Biochemist: The target is GarA, the glycogen accumulation regulator, and the binder is a 76-residue minibinder.

Target sequence: MILKLTPLIKGSGPSILLQRPIYLVGRHRECDLRLDLPKISRRHCCLALAYDRLFIRDLGSRNGVRVNGRDVAETQLFRGDEIAIGPLIFRVEEEIPRGASPSPASASRRTSASPQGADEPPEIDLVPLDDV

Starting binder: NEEDEEGLSPRDRRIRRMVRRIVREFKPKYGISDKQAKRVQRRLFNEAKREGVENYAVAMLYAVDIILEVKDEDAQ

Co-folded model of the target and the binder:
């Protein structure tokens, strides 16, 4: 599953595919997602994606982050949510990959039993992650 | 219940491994030194342990905050 942010304000740019685990968002040129607008702080917010779970966190921005019309410090984002990053508004949408399997049967037979609250699979902390 | 040689519970050992992985991956991304990475790792571990953070995405958000704080402290 690939999530994207679709701009809802006309002319504000293309959809943004979320293919990295972390995006620093802001006006600063070192941000992973650069939004060069006056009402966006240099380091405005951060998006984190792991195991199909997407979270957003306000980094003390001047104009804040809103999700579905509510100011948030940190929250999980779901498909269909509308997020405001300063003056910009996006919708969280699912992108259908071009190479995706046309047979949907796999999803129905192997539904994951770990819905919420258990999004760190055990293998994260076991296997060859030791660097020395 | 069970503890390792440092007195860490199995949960806290998972948190430590998660934190080490995050810091290793973020060190080059955010351009922090070895000294800074150790400070980040210690703060992130203490914070995640205190708050019971086992969600990898949430831990990454904490890590970014801490990295930015450490960089700001060293820049004055």
């Amino acid at each position: 599953m690939i999530l994207k942010l679709t701009p809802l304000i006309k002319g504000s740019g293309p959809s943004i595919l979320l293919q990295r685990p972390i995006y620093l968002v802001g006006r600063h040129r070192e941000c992973d997602l650069r939004l060069d607008l006056p009402k966006i702080s240099r380091r405005h917010c951060c998006l984190a994606l792991a195991y199909d779970r997407l979270f957003i966190r306000d980094l003390g921005s001047r104009n804040g982050v809103r999700v579905n019309g509510r100011d948030v410090a940190e929250t999980q984002l779901f498909r269909g949510d509308e997020i405001a990053i300063g003056p910009l508004i996006f919708r969280v949408e699912e992108e259908i990959p071009r190479g995706a399997s046309p047979s949907p049967a796999s999803a129905s037979r192997r539904t994951s039993a770990s819905p919420q609250g258990a999004d760190e699979p055990p293998e994260i902390d076991l296997v060859p992650l030791d660097d020395v | 219940n069970e503890e390792d040689e440092e007195g860490l519970s199995p949960r806290d050992r998972r948190i430590r491994r998660m934190v080490r992985r995050i810091v290793r991956e973020f060190k080059p991304k955010y351009g922090i030194s070895d000294k800074q990475a150790k400070r980040v790792q210690r703060r992130l571990f203490n914070e995640a342990k205190r708050e019971g953070v086992e969600n990898y995405a949430v831990a990454m958000l904490y890590a970014v905050d801490i990295i930015l704080e450490v960089k700001d402290e060293d820049a004055q």

Where do they meet?

Structural biologist: Mostly along the target's strands. The binder's third helix lies across target residues Ile22, Cys46, Ala48 and Phe55 and forms salt bridges with Arg43 and Arg57, while its first helix touches the edge of that patch. All structures and binding changes here are predictions, not measurements.

Biochemist: Each step is compared with the reference, the best design so far. Would K29R+D65N disrupt binding?

Structural biologist: Yes, binding is predicted to suffer. The binder's Lys29, in helix 1, pairs with target Asp32, and its Asp65, in helix 3, with target Arg57. Arginine keeps its charge but asparagine is neutral, so losing the second salt bridge is a plausible cause. The variant has no reliable pose to confirm that.

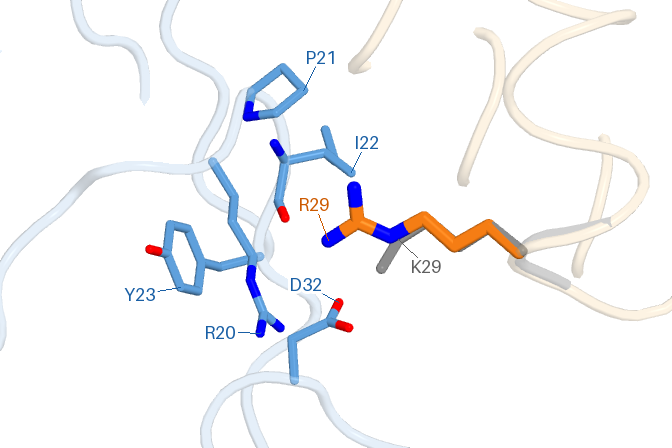
K29R overlaid on the reference pose, with the old side chain gray, the new one orange, and target residues including Ile22 and Asp32 blue. Throughout, dashed lines are the polar contacts of just the one model drawn; the description keeps to bonds found in a majority of the models.

Biochemist: Consider N55E+L61V. Does it raise, lower or preserve binding?

Structural biologist: It lowers predicted binding. Binder Leu61 sits mid-interface, against target Cys46, Leu47, Ala48, Phe55, Arg57 and Glu74, and valine may be too short to fill that space. The binder's loop residue Asn55 hydrogen-bonds to target Asp119, which glutamate could repel. Either mutation might be responsible.

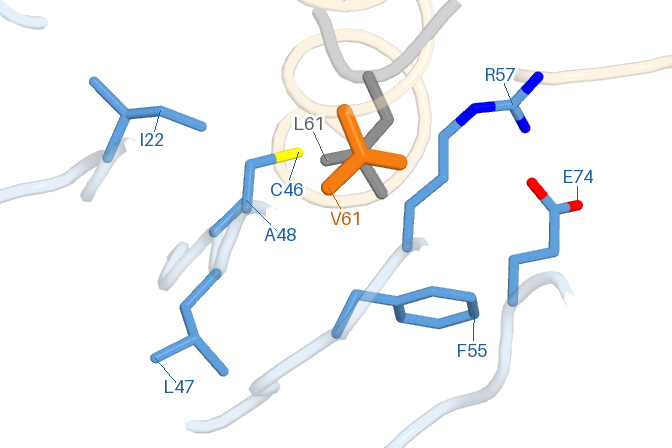
L61V among target residues Cys46, Ala48, Phe55 and Arg57.

Biochemist: Explain what F26L+V64M does to binding.

Structural biologist: It impairs modelled binding. Binder Phe26 and Val64 meet target Ile22 from different helices, and Val64 also touches target Cys46. Both replacements remain hydrophobic, which suggests a problem of shape, although their new contacts are uncertain.

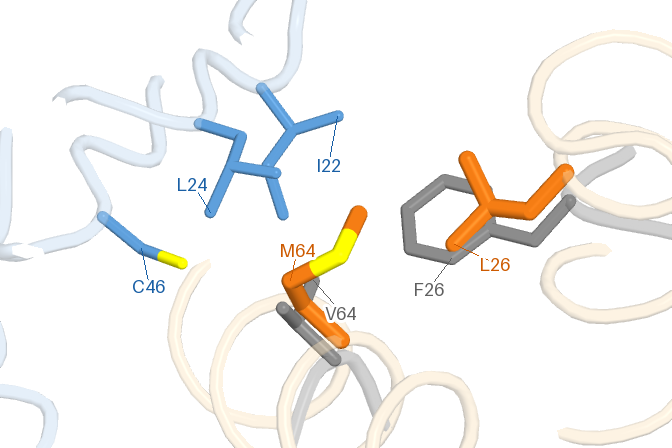
F26L+V64M beside target Ile22, Leu24 and Cys46.

Biochemist: How's binding affected by K29Y+N55H?

Structural biologist: Very negatively, in the prediction. Tyrosine cannot keep the lysine's salt bridge to target Asp32, and histidine may fit poorly where the binder's Asn55 meets target Phe55 and Asp119. With no dependable placement for the variant, this step cannot separate the two effects.

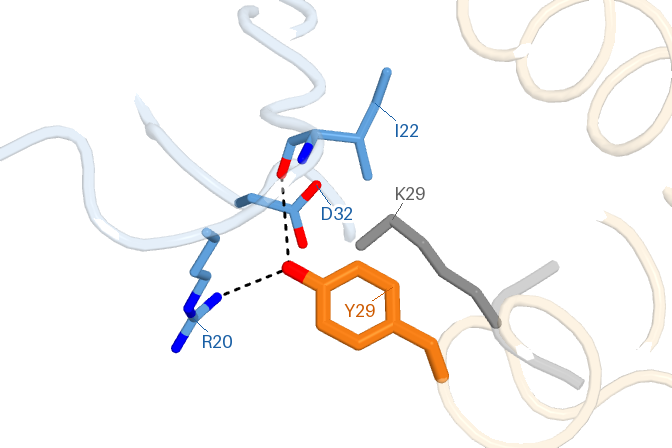
K29Y near target Arg20, Ile22 and Asp32.

Biochemist: Will the target be bound less tightly after F26G+L68W?

Structural biologist: Yes, the expected grip is far looser. Glycine removes the ring that rests on target Ile22, and it tends to destabilize helices. Binder Leu68, late in helix 3, lies against target Arg43, where tryptophan may be too bulky.

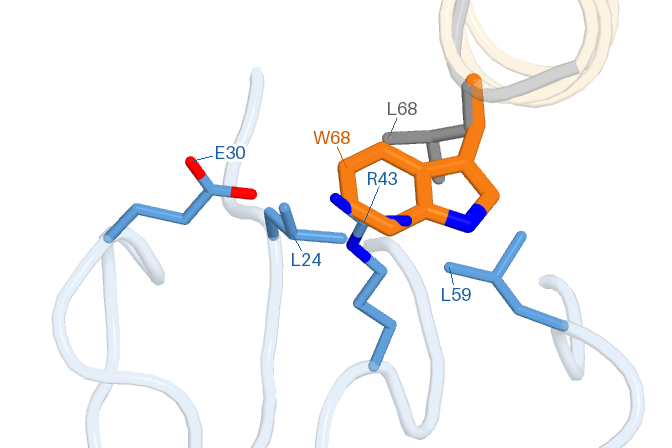
L68W overlaid on the reference pose, with target Leu24, Arg43 and Leu59.

Biochemist: Does F26V+L61Q compromise binding relative to the reference?

Structural biologist: Yes, computed binding is badly compromised. Glutamine puts a polar amide where leucine nestles against target Ala48 and Phe55, and burying an amide without hydrogen-bond partners is usually costly. Valine also has less reach toward target Ile22 than phenylalanine.

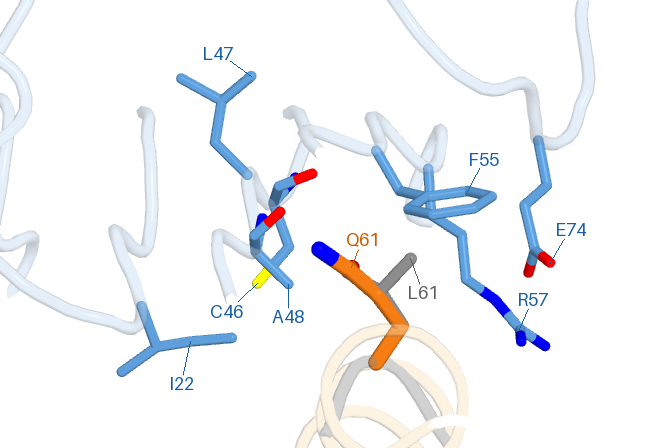
L61Q overlaid on the reference pose, with target Cys46, Ala48 and Phe55.

Biochemist: Would R14E+L61Y disrupt binding?

Structural biologist: Yes, the predicted disruption is severe. Binder Arg14, in helix 1, has no lasting contact with the target, so suspicion falls on tyrosine crowding the leucine's place between target Cys46 and Phe55. The charge reversal could still matter indirectly.

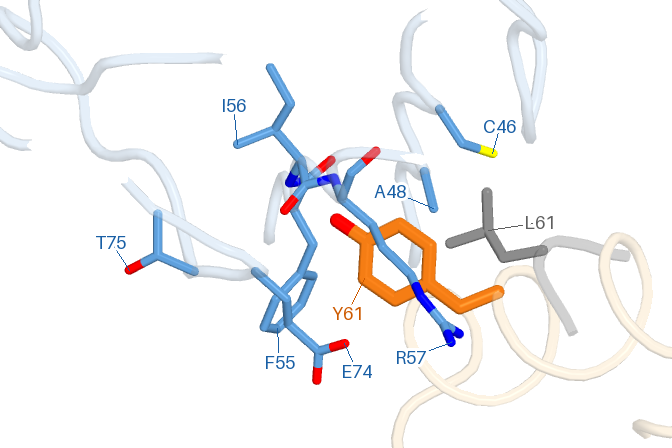
L61Y with target Cys46, Phe55, Arg57 and Glu74.

Biochemist: Consider K29L+D65W. Is binding raised, lowered or preserved?

Structural biologist: Sharply lowered, as modelled. Neither new side chain is charged, so the salt bridges to target Asp32 and Arg57 both become impossible. Tryptophan also brings a large ring to a spot that holds a small acid, which may add a steric penalty. The starting design remains the reference.

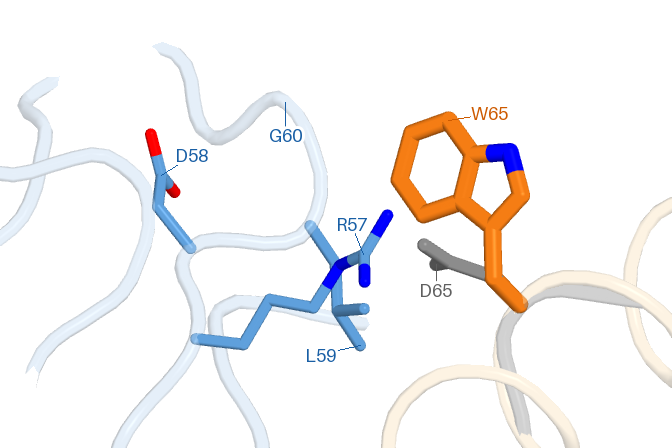
D65W overlaid on the reference pose, with target Arg57, Asp58 and Leu59.

Biochemist: Explain what F26M+V64L does to binding.

Structural biologist: It greatly enhances predicted binding, and this variant becomes the reference. Binder Met26 keeps the contact with target Ile22. Binder Leu64 still touches target Ile22 and Cys46, and now also reaches Leu24. The pose shifts, and the binder's unchanged Tyr30 settles against target Asp32 and hydrogen-bonds to it.

My inference is that leucine covers the hydrophobic patch more fully than valine, while flexible methionine accommodates the shift. Neither can be credited alone. F26L+V64M uses the same two side chains in swapped positions and fares worse, so their placement seems to matter more than total hydrophobicity.

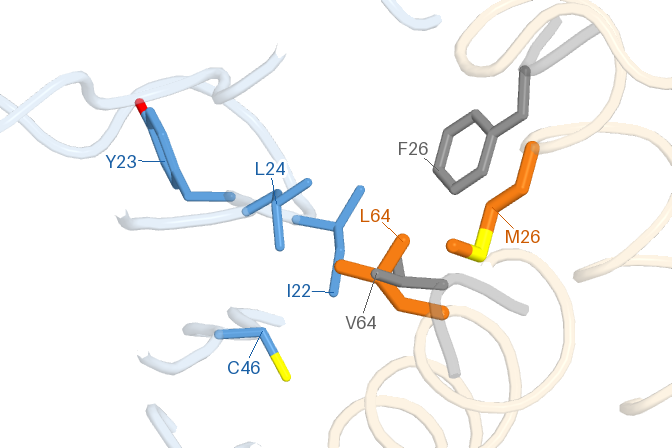
F26M+V64L beside target Ile22, Leu24 and Cys46.

Biochemist: With Met26 and Leu64 carried forward, how's binding affected by E47R+V58I?

Structural biologist: It is expected to fall steeply. Binder Val58 leans on target Phe55, and isoleucine adds just one carbon, while binder Glu47, in helix 2, makes no consistent target contact. Tight packing or an indirect charge effect is possible, but the contacts don't explain so large a drop.

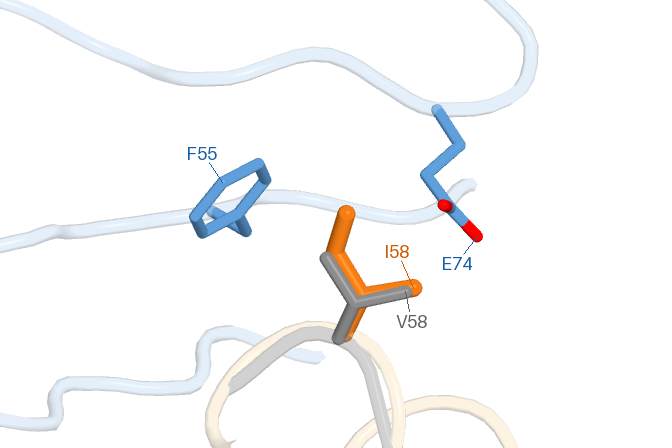
V58I overlaid on the reference pose, with target Phe55 and Glu74.

Biochemist: Will the target be held less tightly after K29I+D72H?

Structural biologist: Yes, much less tightly, by prediction. In this reference, binder Lys29 only grazes target Ile22, so it seems to have little to lose. Binder Asp72, however, forms a salt bridge with target Arg43 near the end of helix 3. Histidine cannot supply that negative charge, making it the likelier cause.

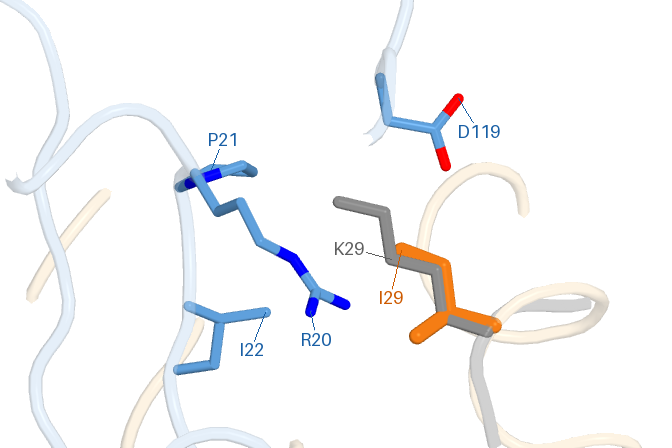
K29I overlaid on the reference pose, with target Arg20, Pro21 and Ile22.

Biochemist: Does V58W+L61I compromise binding relative to the reference?

Structural biologist: Yes, modelled binding is much weaker. Both binder positions press on target Phe55 from successive turns of helix 3. Tryptophan needs far more room than valine, and isoleucine branches closer to the backbone than leucine, so either could keep the helix from seating on the strands.

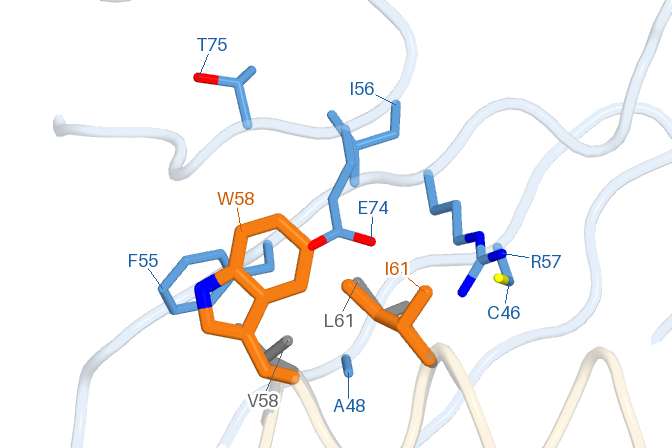
V58W+L61I overlaid on the reference pose, with target Ala48, Phe55 and Glu74.

Biochemist: Would L61M+L64Y disrupt binding?

Structural biologist: Yes, the computed loss is large. The two binder leucines share target Cys46, and Leu64 also covers target Ile22 and Leu24. Tyrosine may be too large and polar for that patch, and unbranched methionine may not reproduce the fit of Leu61. No trustworthy pose emerges to distinguish these.

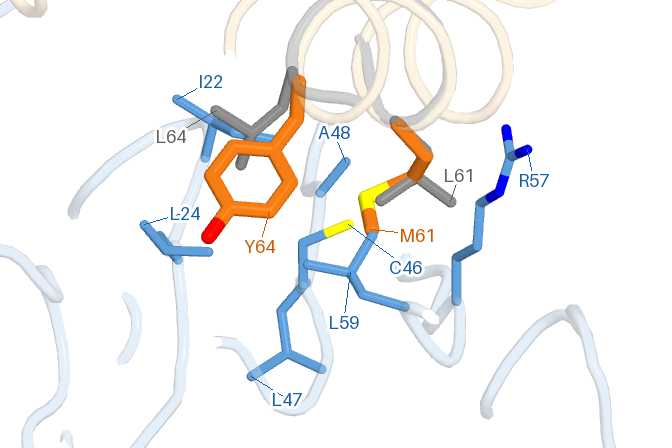
L61M+L64Y overlaid on the reference pose, with target Ile22, Leu24 and Cys46.

Biochemist: Consider A57M+M60L. Does binding rise, fall or hold?

Structural biologist: It falls a long way in the prediction. Binder Ala57, early in helix 3, sits against target Ala48 and Phe55, where a long side chain could wedge the surfaces apart. Binder Met60 spans target Pro21, Ile22 and Ala48, a stretch that leucine may not manage.

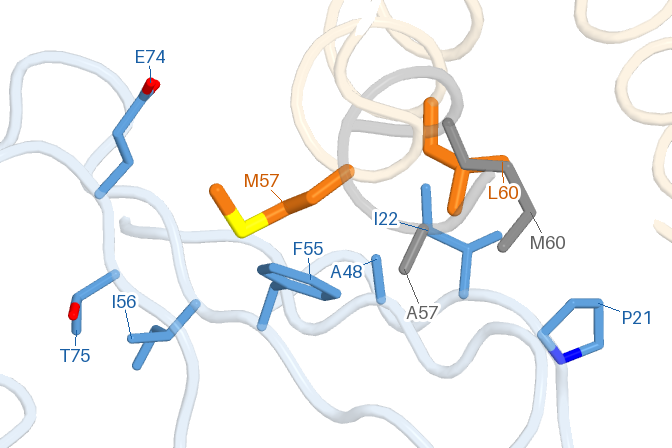
A57M+M60L with target Pro21, Ile22, Ala48 and Phe55.

Biochemist: Explain what A57L+D65Y does to binding.

Structural biologist: It strongly impairs predicted binding. Again a larger residue replaces the alanine facing target Ala48 and Phe55, consistent with limited room there. But tyrosine also forfeits the salt bridge from binder Asp65 to target Arg57, so the blame may be shared.

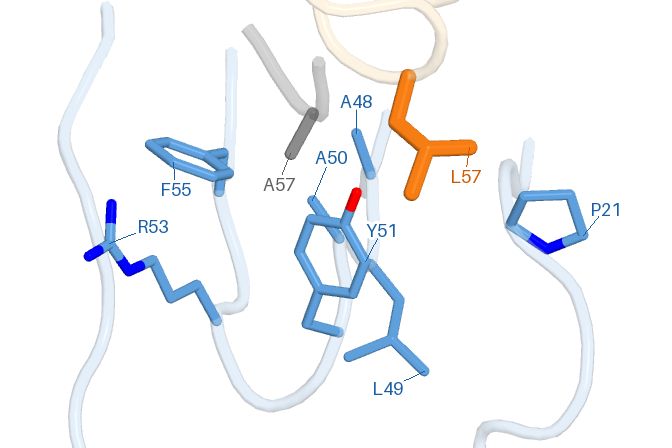
A57L with target Ala48, Ala50 and Phe55.

Biochemist: How's binding affected by K29Y+D65E?

Structural biologist: Positively, as modelled, and this becomes the reference. Where the lysine only brushes target Ile22, binder Tyr29 lies against target Arg20 and hydrogen-bonds to it. Binder Glu65 keeps the salt bridge to target Arg57 and, one carbon longer than aspartate, also touches target Leu59. Either or both could account for the gain.

K29Y also appears in the much weaker K29Y+N55H variant, made from the starting design. Both the partner mutation and the background differ there, which shows why a poor pair need not rule out each of its members.

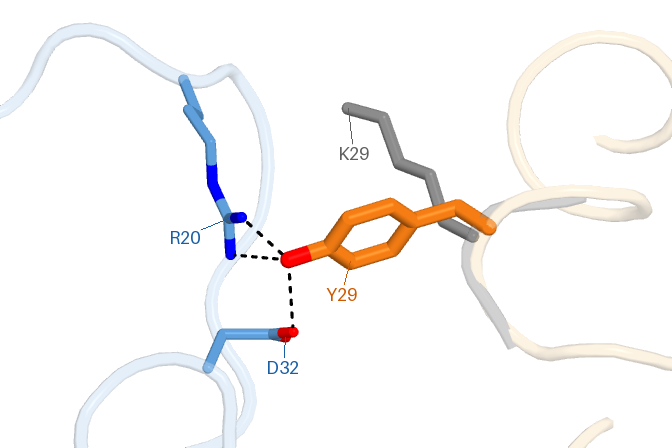
K29Y with target Arg20 and Asp32, the earlier binder overlaid on the variant's pose.

Biochemist: Which design ranks best overall?

Structural biologist: The one carrying F26M+K29Y+V64L+D65E. Its predicted binding is far better than that of the start, and its interface is modelled with confidence.

Final binder: NEEDEEGLSPRDRRIRRMVRRIVREMKPYYGISDKQAKRVQRRLFNEAKREGVENYAVAMLYALEIILEVKDEDAQ

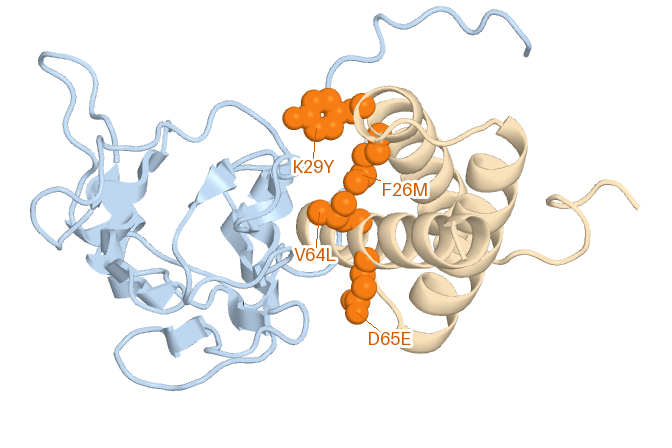
The whole final complex, with the target pale blue, the binder pale orange, and side chains that differ from the start as orange spheres.

Biochemist: So what does this target want from a binder?

Structural biologist: The predictions favor a helix with a closely fitted hydrophobic face. On the binder, that means leucine at 61 over target Cys46, Ala48 and Phe55, and leucine at 64 over target Ile22, Leu24 and Cys46. Compact binder residues Ala57 and Val58 meet target Phe55, while the flexible Met26 and Met60 converge on target Ile22.

Around that core, they favor acids at binder positions 65 and 72, facing target Arg57 and Arg43, with glutamate at 65 in the best design. From helix 1, tyrosines at 29 and 30 offer both packing and hydrogen bonds to target Arg20 and Asp32.

They disfavor variants that remove either acid, enlarge binder residues 57 or 58, put large aromatics at 64 or 68, or replace Leu61, even with something as similar as isoleucine or methionine. Since every mutation comes paired with another, these preferences for individual positions remain inferences.